Scientist: The target is a DUF1488 family protein from Burkholderia.

Target sequence: MDRSSLVWAGVPHSSDGVVFQVRVGRGLQRFHVSRLILEKACDLERLASDARQLECFYEHLAPILAVARKTRSAAKADTVSLNVSDFVRPGSTRAGQDARAGMR

Starting minibinder sequence: SLEAYLFVFRSKKGKELLIINMVLTENEDGKKVLYLSVNFKKLLSKERQKKIKKNIESIFKYKDPGKYYIIDVDASKITLEEVKKLVKKILQ

Predicted structure:
Amino acid sequence: MDRSSLVWAGVPHSSDGVVFQVRVGRGLQRFHVSRLILEKACDLERLASDARQLECFYEHLAPILAVARKTRSAAKADTVSLNVSDFVRPGSTRAGQDARAGMR
Amino acid sequence: SLEAYLFVFRSKKGKELLIINMVLTENEDGKKVLYLSVNFKKLLSKERQKKIKKNIESIFKYKDPGKYYIIDVDASKITLEEVKKLVKKILQ
């Protein structure tokens, strides 16, 4: 189940985006979506806090996971960085939608 | 639908101390589960971090080979109130 494959997400000490882990078949793969990607493709405001980066990541999880699935390392990398060029500009930017039982 | 619960705990001055996020998802067997991850910010004392980790390990069956714990709970019926109770136990 690709969408249900997210295992965890967190903000690295550098505060540069979100590092997350996905179950791929029987294995696990870590990815990094940078702060720049969140700002350019996912409507994250400049200078956003770590909590805001995670909120933004979850709000755009489906397209982020779709890019992650297409982004294969030819080498077995510990963490695969996503590229901003792999994101199609969203047709409309989501605002205020979709936080299920979340908090702000 | 995606479901993640994100709890942010801040100091009195508004600095983030701790982020608890729980992902409601399906495991390899299709069972609804809750995956937990916790981001400890530098301002949270190491003693408090150790206590929180101990609480998590007393509540859940699996230890994180990286940064997550699996809750063996029937998450198909989990409510926000039950999630809040879990957070209280984690923070005790």

Colleague: Every structure and outcome we discuss is a computed prediction, and none is a measurement.

Scientist: The first round is A4→I, in the binder's first strand. What happens?

Colleague: It is predicted to stabilize the complex, and it carries forward. Alanine already rests against the target's Y58, and isoleucine keeps that partner, although binder L2 loses contact with target L61. The larger, branched side chain probably covers the tyrosine ring better than a lone methyl group can.

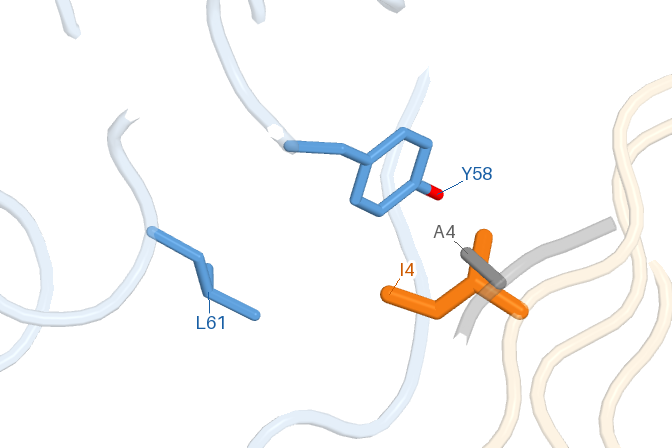
Binder A4→I beside target Y58 and L61, with the old side chain gray, the new one orange and target residues blue. These views use one predicted model apiece and draw its polar contacts as dashes; the text follows the consensus of the predictions, so the two can differ.

Scientist: What about I19→Y, in the second strand?

Colleague: That is predicted to destabilize the complex greatly, so I19 stays. Isoleucine fits against the target's D50, A51 and L54, whereas tyrosine keeps only L54. The binder shifts, and its E16 and S37 lose their hydrogen bonds to the target backbone at D50 and A9, respectively. The ring seems to fit poorly here, disturbing contacts well beyond its own.

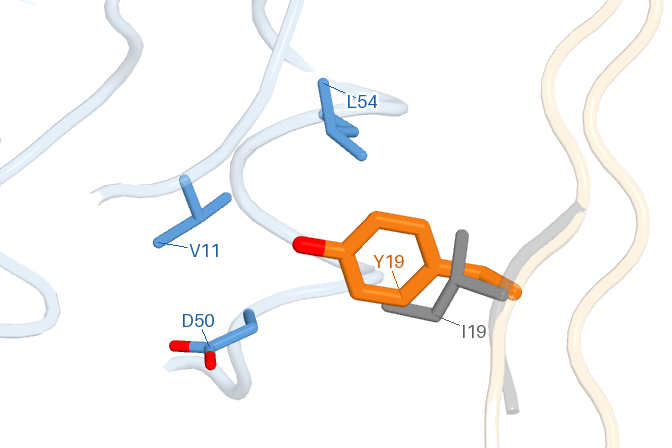
Binder I19→Y with target V11, D50 and L54, the old binder superimposed on the new pose.

Scientist: And N39→K, in the third strand?

Colleague: The prediction is a more stable complex, making this the best design so far. Asparagine hydrogen-bonds to the backbone of the target's V11. Lysine instead lies against target V11 and D50, hydrogen-bonds to S15 and the backbone of P12, and forms a salt bridge with D50. Its length and positive tip appear to let it engage both a loop and an acidic helix residue, outweighing the contact lost between binder I19 and target L54.

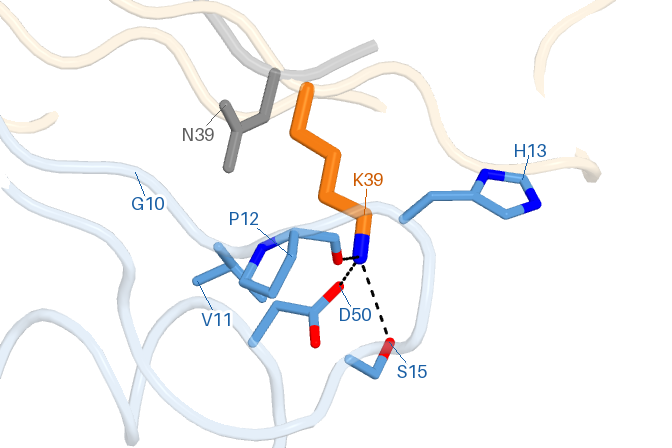
Binder N39→K among target G10, V11, P12, H13, S15 and D50.

Scientist: How does V8→K fare, in the first strand?

Colleague: It is predicted to destabilize the complex severely and is dropped. Valine sits against the target's A51, a small nonpolar partner. With lysine, the binder cannot be placed reliably, so there are no new contacts to interpret. A long, charged side chain plausibly cannot settle into that close contact.

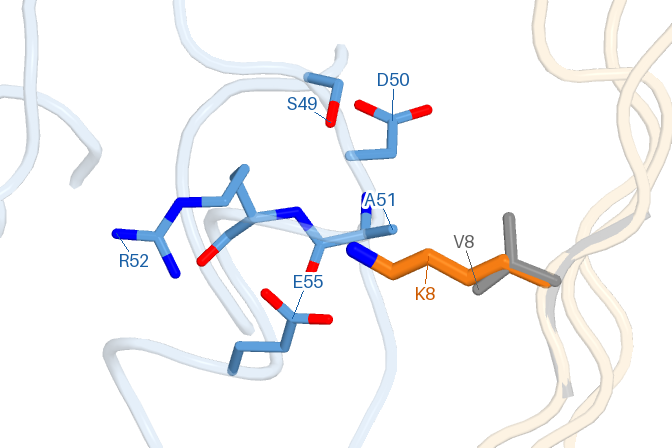
Binder V8→K overlaid on the earlier pose, with target S49, D50, A51, R52 and E55.

Scientist: Suppose we pair N27→Y in the second strand with K84→E in the second helix.

Colleague: Together they are predicted to destabilize the complex, and neither is kept. Asparagine only grazes the target's R23. Tyrosine lies against it and adds a hydrogen bond, while binder E28 stops packing against that arginine. Position 84 has no lasting target contact in either form. The contacts don't clearly explain the decline, and neither substitution can be blamed alone.

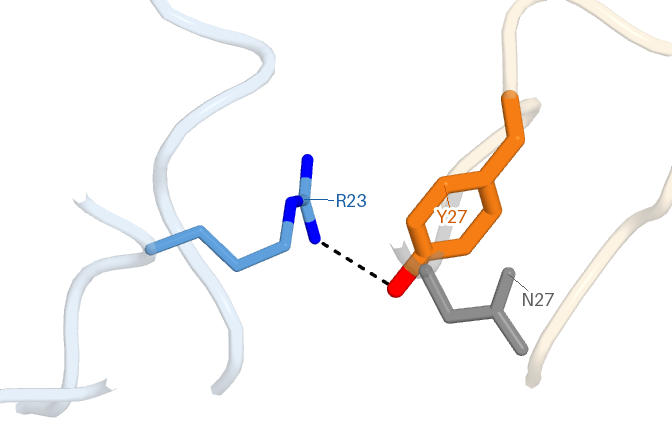
Binder N27→Y with target R23, the old binder superimposed on the new pose.

Scientist: What comes of F7→Y with V23→M, in the first and second strands?

Colleague: The complex is predicted to be less stable, so both are set aside. Neither residue at position 7 steadily touches the target. Binder V23 lightly brushes the target's L6, V7, W8 and Y58, and methionine makes fuller contact with the first three. That extra packing doesn't translate into a gain for the pair, and the cost could lie at either position.

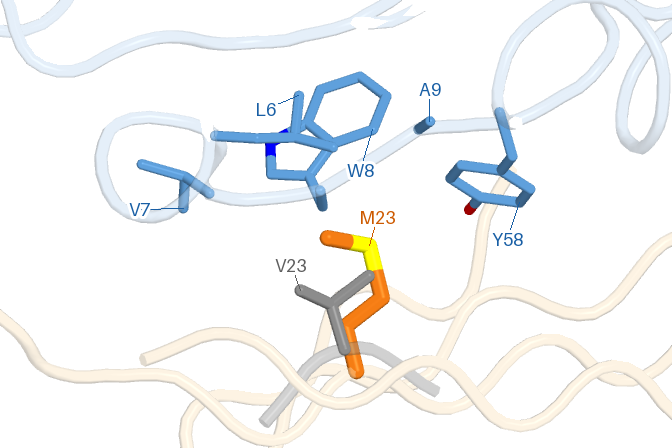
Binder V23→M near target L6, V7, W8, A9 and Y58.

Scientist: Back in the first strand, what does V8→E do?

Colleague: A large destabilization is predicted, and valine remains. Glutamate still meets the target's A51, but binder E16 loses its packing there and its hydrogen bond to target S49. A new bond from the backbone of binder E26 to target R23 doesn't compensate. Since both charges fare badly at position 8, I infer that it needs a compact, nonpolar side chain.

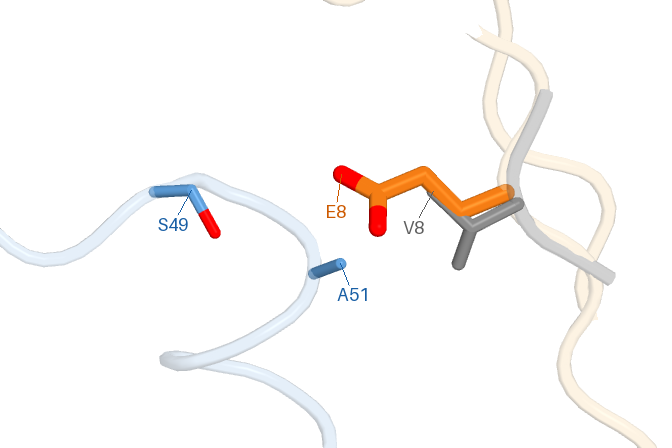
Binder V8→E beside target S49 and A51.

Scientist: And K39→L, in the third strand?

Colleague: This is predicted to destabilize the complex sharply, so lysine is retained. Lysine touches the target's V11, P12, S15 and D50, while the leucine variant has no dependable predicted placement. Leucine offers nonpolar surface, but its side chain can form neither hydrogen bonds nor a salt bridge, which likely contributes to the loss.

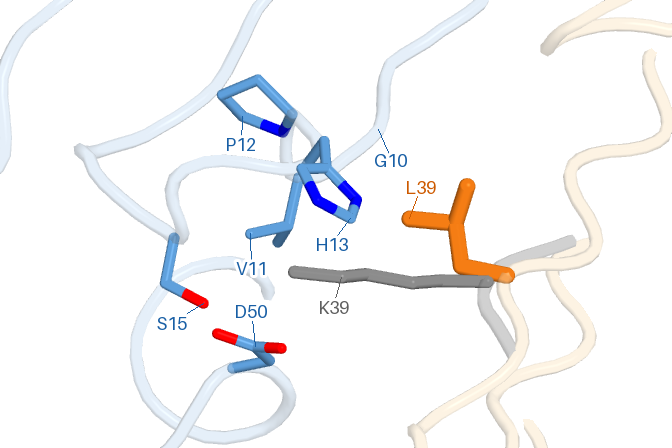
Binder K39→L overlaid on the earlier pose, with target G10, V11, P12, H13, S15 and D50.

Scientist: What is the result for L6→K, in the binder's first strand?

Colleague: It is predicted to leave the complex far less stable and isn't adopted. The binder's leucine makes a hydrophobic contact with the target's L54. With lysine, the arrangement of the two proteins becomes uncertain. The likely problem is the cost of taking a charge out of water and placing it against a nonpolar part of the helix.

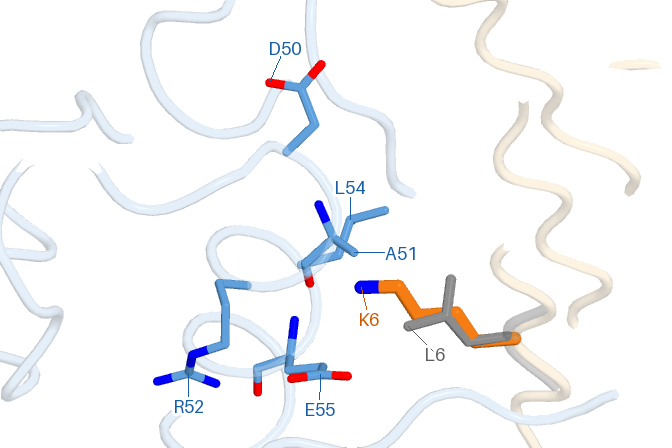
Binder L6→K overlaid on the earlier pose, with target D50, A51, R52, L54 and E55.

Scientist: The next round combines M22→F in the second strand and V33→E in the third. How does it compare?

Colleague: The pair is predicted to stabilize the complex, and both join the best design so far. Valine has no regular target partner, but glutamate forms a salt bridge with the target's R23. Binder Y35 and K67 also gain packing against target W8, while binder E28 loses its packing against R23. Position 22 makes no steady target contact before or after. The salt bridge is an appealing explanation, but phenylalanine might help through the binder's own fold, so the credit belongs to the pair.

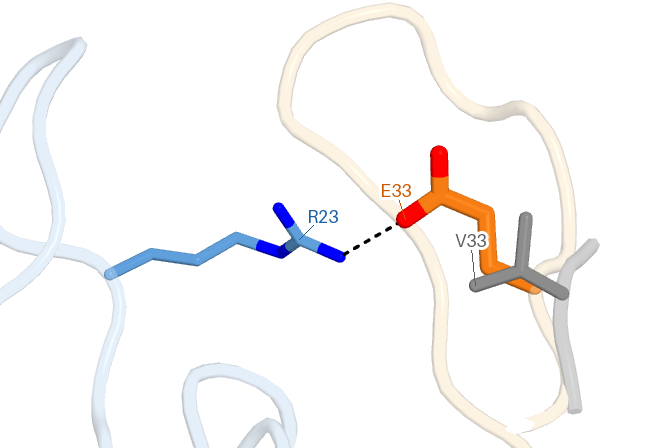
Binder V33→E with target R23.

Scientist: What about E26→D, in the second strand?

Colleague: Predicted stability is essentially unchanged, and E26 stays. Glutamate hydrogen-bonds through its backbone to the target's R23, while the shorter aspartate only skims target S4 and R23. That backbone bond apparently contributes little.

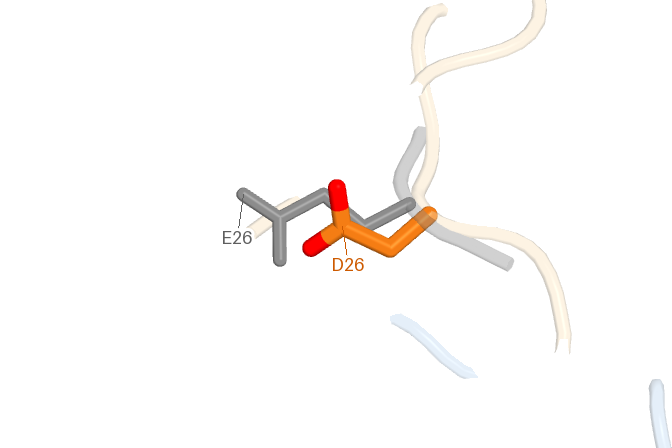
Binder E26→D, with no target residue near enough to draw.

Scientist: In the same strand, how does I19→K turn out?

Colleague: It is predicted to destabilize the complex heavily, so isoleucine holds its place. I19 nestles against the target's D50 and A51, and the lysine variant yields no trustworthy pose, even with an acid nearby as a possible partner. Taken with the tyrosine result, this suggests a site suited to a nonpolar side chain of moderate size.

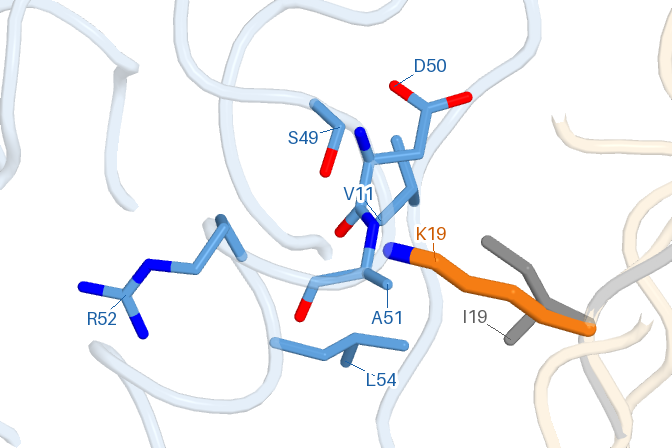
Binder I19→K overlaid on the earlier pose, with target V11, S49, D50, A51, R52 and L54.

Scientist: And T25→N in the second strand, together with P65→Y in a loop?

Colleague: They are predicted to leave stability about where it is, and neither carries forward. Asparagine preserves threonine's hydrogen bonds to the target backbone at S4 and L6 and adds packing against S4. Proline at 65 has only a glancing contact with target R30, as tyrosine does with Q21 and R30. Either small polar residue seems able to serve at 25.

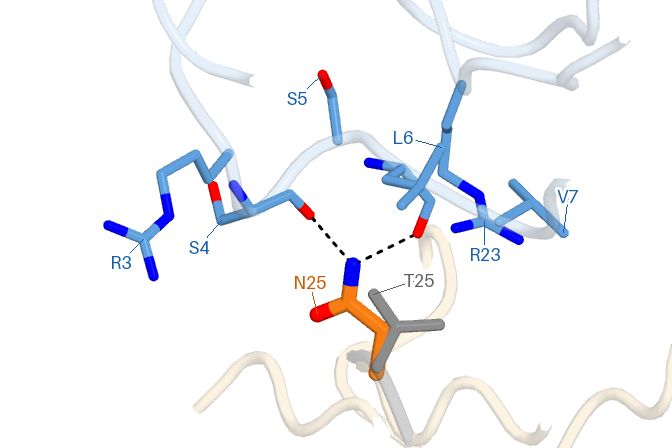
Binder T25→N near target R3, S4, S5, L6, V7 and R23.

Scientist: E28→R reverses a charge in a binder loop. What follows?

Colleague: No appreciable change in stability is predicted, so E28 remains. In the best design so far, glutamate just brushes the target's R26. Arginine hydrogen-bonds to the backbone of target G25, and binder L2 gains contact with target L6. A bond from a loop may gain little once competition from water and lost flexibility are paid for.

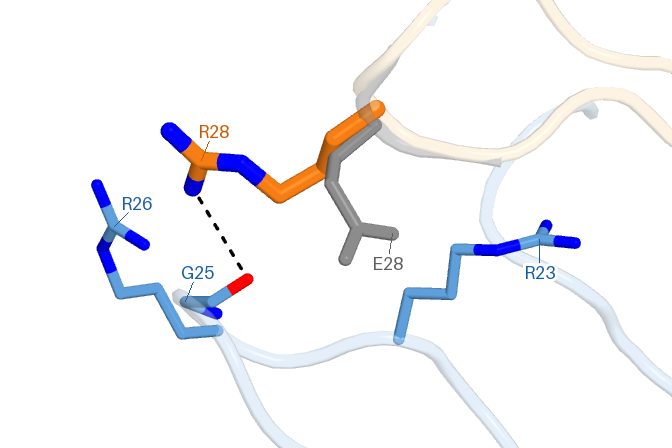
Binder E28→R beside target R23, G25 and R26.

Scientist: What does K39→A do in the third strand?

Colleague: It is predicted to destabilize the complex, and K39 is kept. Alanine gives up the packing against target V11, the hydrogen bonds to S15 and the P12 backbone, and the salt bridge with D50. Binder Y35 also loses contact with target W8. Asparagine, leucine and alanine all fall short of lysine, which suggests that reach and positive charge matter together.

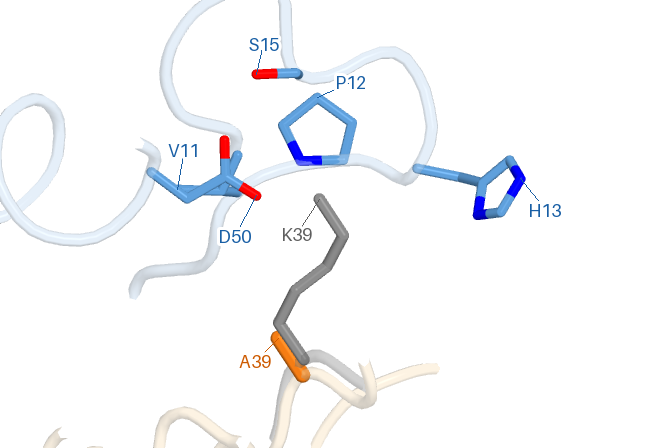
Binder K39→A with target V11, P12, H13, S15 and D50.

Scientist: How about E3→D in the first strand plus K67→F in the fifth?

Colleague: The complex is predicted to be about as stable as before, so neither is taken up. Neither acid at position 3 has a steady target partner. Lysine at 67 already leans on the target's W8, and phenylalanine extends that contact to G10. Binder L2 gains contact with target L6, but binder N21 loses its hydrogen bond to the backbone of target A9. The gains and the loss may cancel.

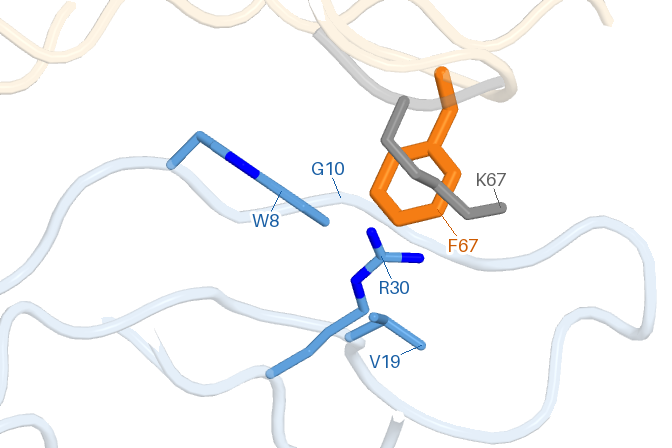
Binder K67→F near target W8, G10, V19 and R30.

Scientist: And Y5→F in the first strand with E57→K in the first helix?

Colleague: Their predicted effect on stability is neutral, and the best design so far stands. Neither position consistently meets the target, before or after, which may be why removing a hydroxyl and reversing a charge are tolerated. Binder K67 loses contact with target W8 at no evident cost.

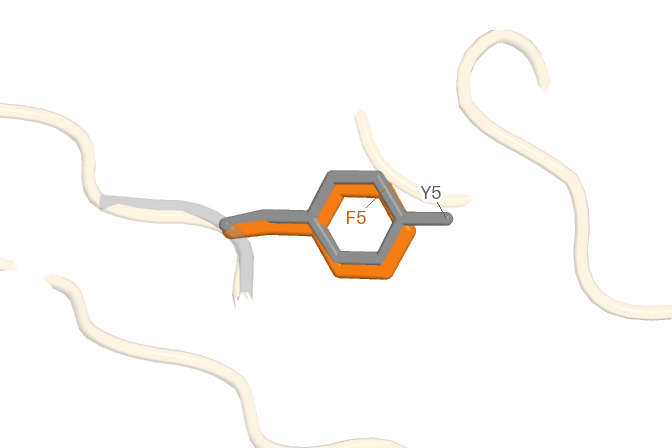
Binder Y5→F, with no target residue within drawing distance.

Scientist: What happens with Y68→I, in the fifth strand?

Colleague: It is predicted neither to stabilize nor to destabilize the complex noticeably, and Y68 stays. Both side chains lie against the target's W8, so an aromatic ring seems unnecessary here. Elsewhere, binder K67 loses contact with W8 and binder L2 picks up target L6.

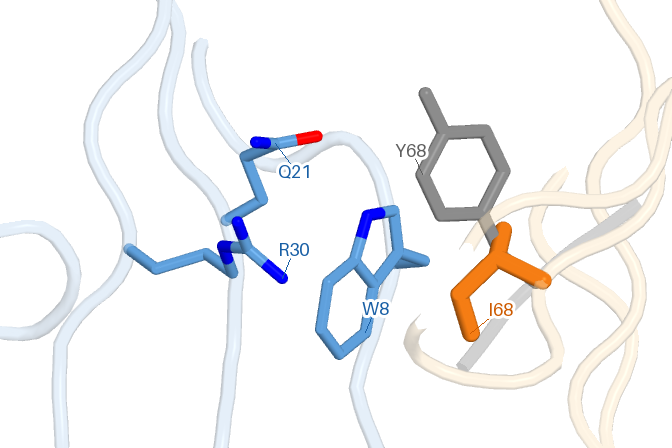
Binder Y68→I beside target W8, Q21 and R30.

Scientist: What about E16→N, in the loop between the first two strands?

Colleague: That is predicted to destabilize the complex greatly, so glutamate is retained. Although it sits near the like charge of the target's D50, E16 hydrogen-bonds to target S49 and the backbone of D50 and A51, and rests against A51. Asparagine scarcely reaches S49 and A51. Binder N21 also loses its bond to the target's A9 backbone, and binder K67 its contact with target W8. Glutamate's longer reach and hydrogen-bond-accepting carboxylate probably outweigh the repulsion.

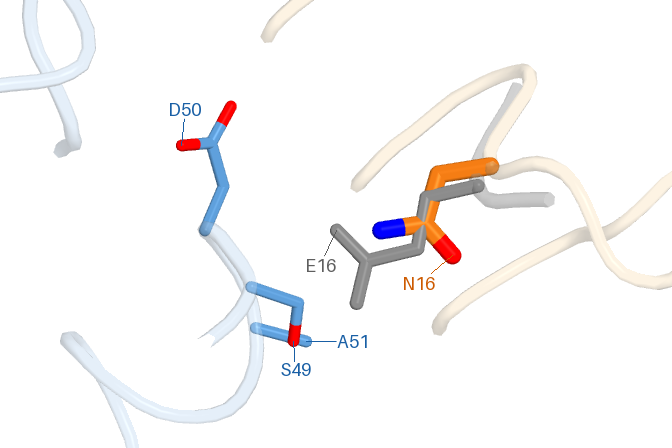
Binder E16→N with target S49, D50 and A51.

Scientist: Which design ranks highest overall?

Colleague: The one carrying A4→I, M22→F, V33→E and N39→K. Its complex is predicted to be far more stable than the starting one, and its interface is modelled with confidence.

Its sequence is: SLEIYLFVFRSKKGKELLIINFVLTENEDGKKELYLSVKFKKLLSKERQKKIKKNIESIFKYKDPGKYYIIDVDASKITLEEVKKLVKKILQ

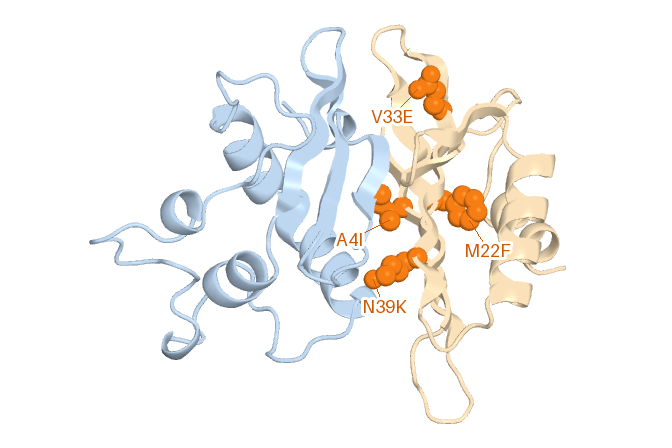
The whole final complex, with the target pale blue, the binder pale orange and side chains that differ from the start as orange spheres.

Scientist: So what does this target want from a binder?

Colleague: The predictions chiefly favor a close match to the target's stretch from S49 to Y58. That means aliphatic side chains on the binder: I4 against Y58, L6 against L54, V8 against A51, and I19 against D50 and A51. Beside them, they favor two long, charged binder residues: E16, bonding to target S49 and the neighboring backbone, and K39, linking target D50 to the loop at P12 and S15.

Along the target's segment from S4 to A9, the top design uses polar N21, T25 and S37 to hydrogen-bond to the backbone, while its V23, Y35, K67 and Y68 cover target W8. An acid at binder position 33, facing target R23, is favored too, though only assessed together with F22.

The predictions argue against a lysine at binder positions 6, 8 or 19, an acid at 8, a bulky ring at 19, and shorter, neutral replacements for E16 or K39. Binder positions 26, 28 and 68 look more tolerant, and an added contact does not by itself bring a predicted gain in stability.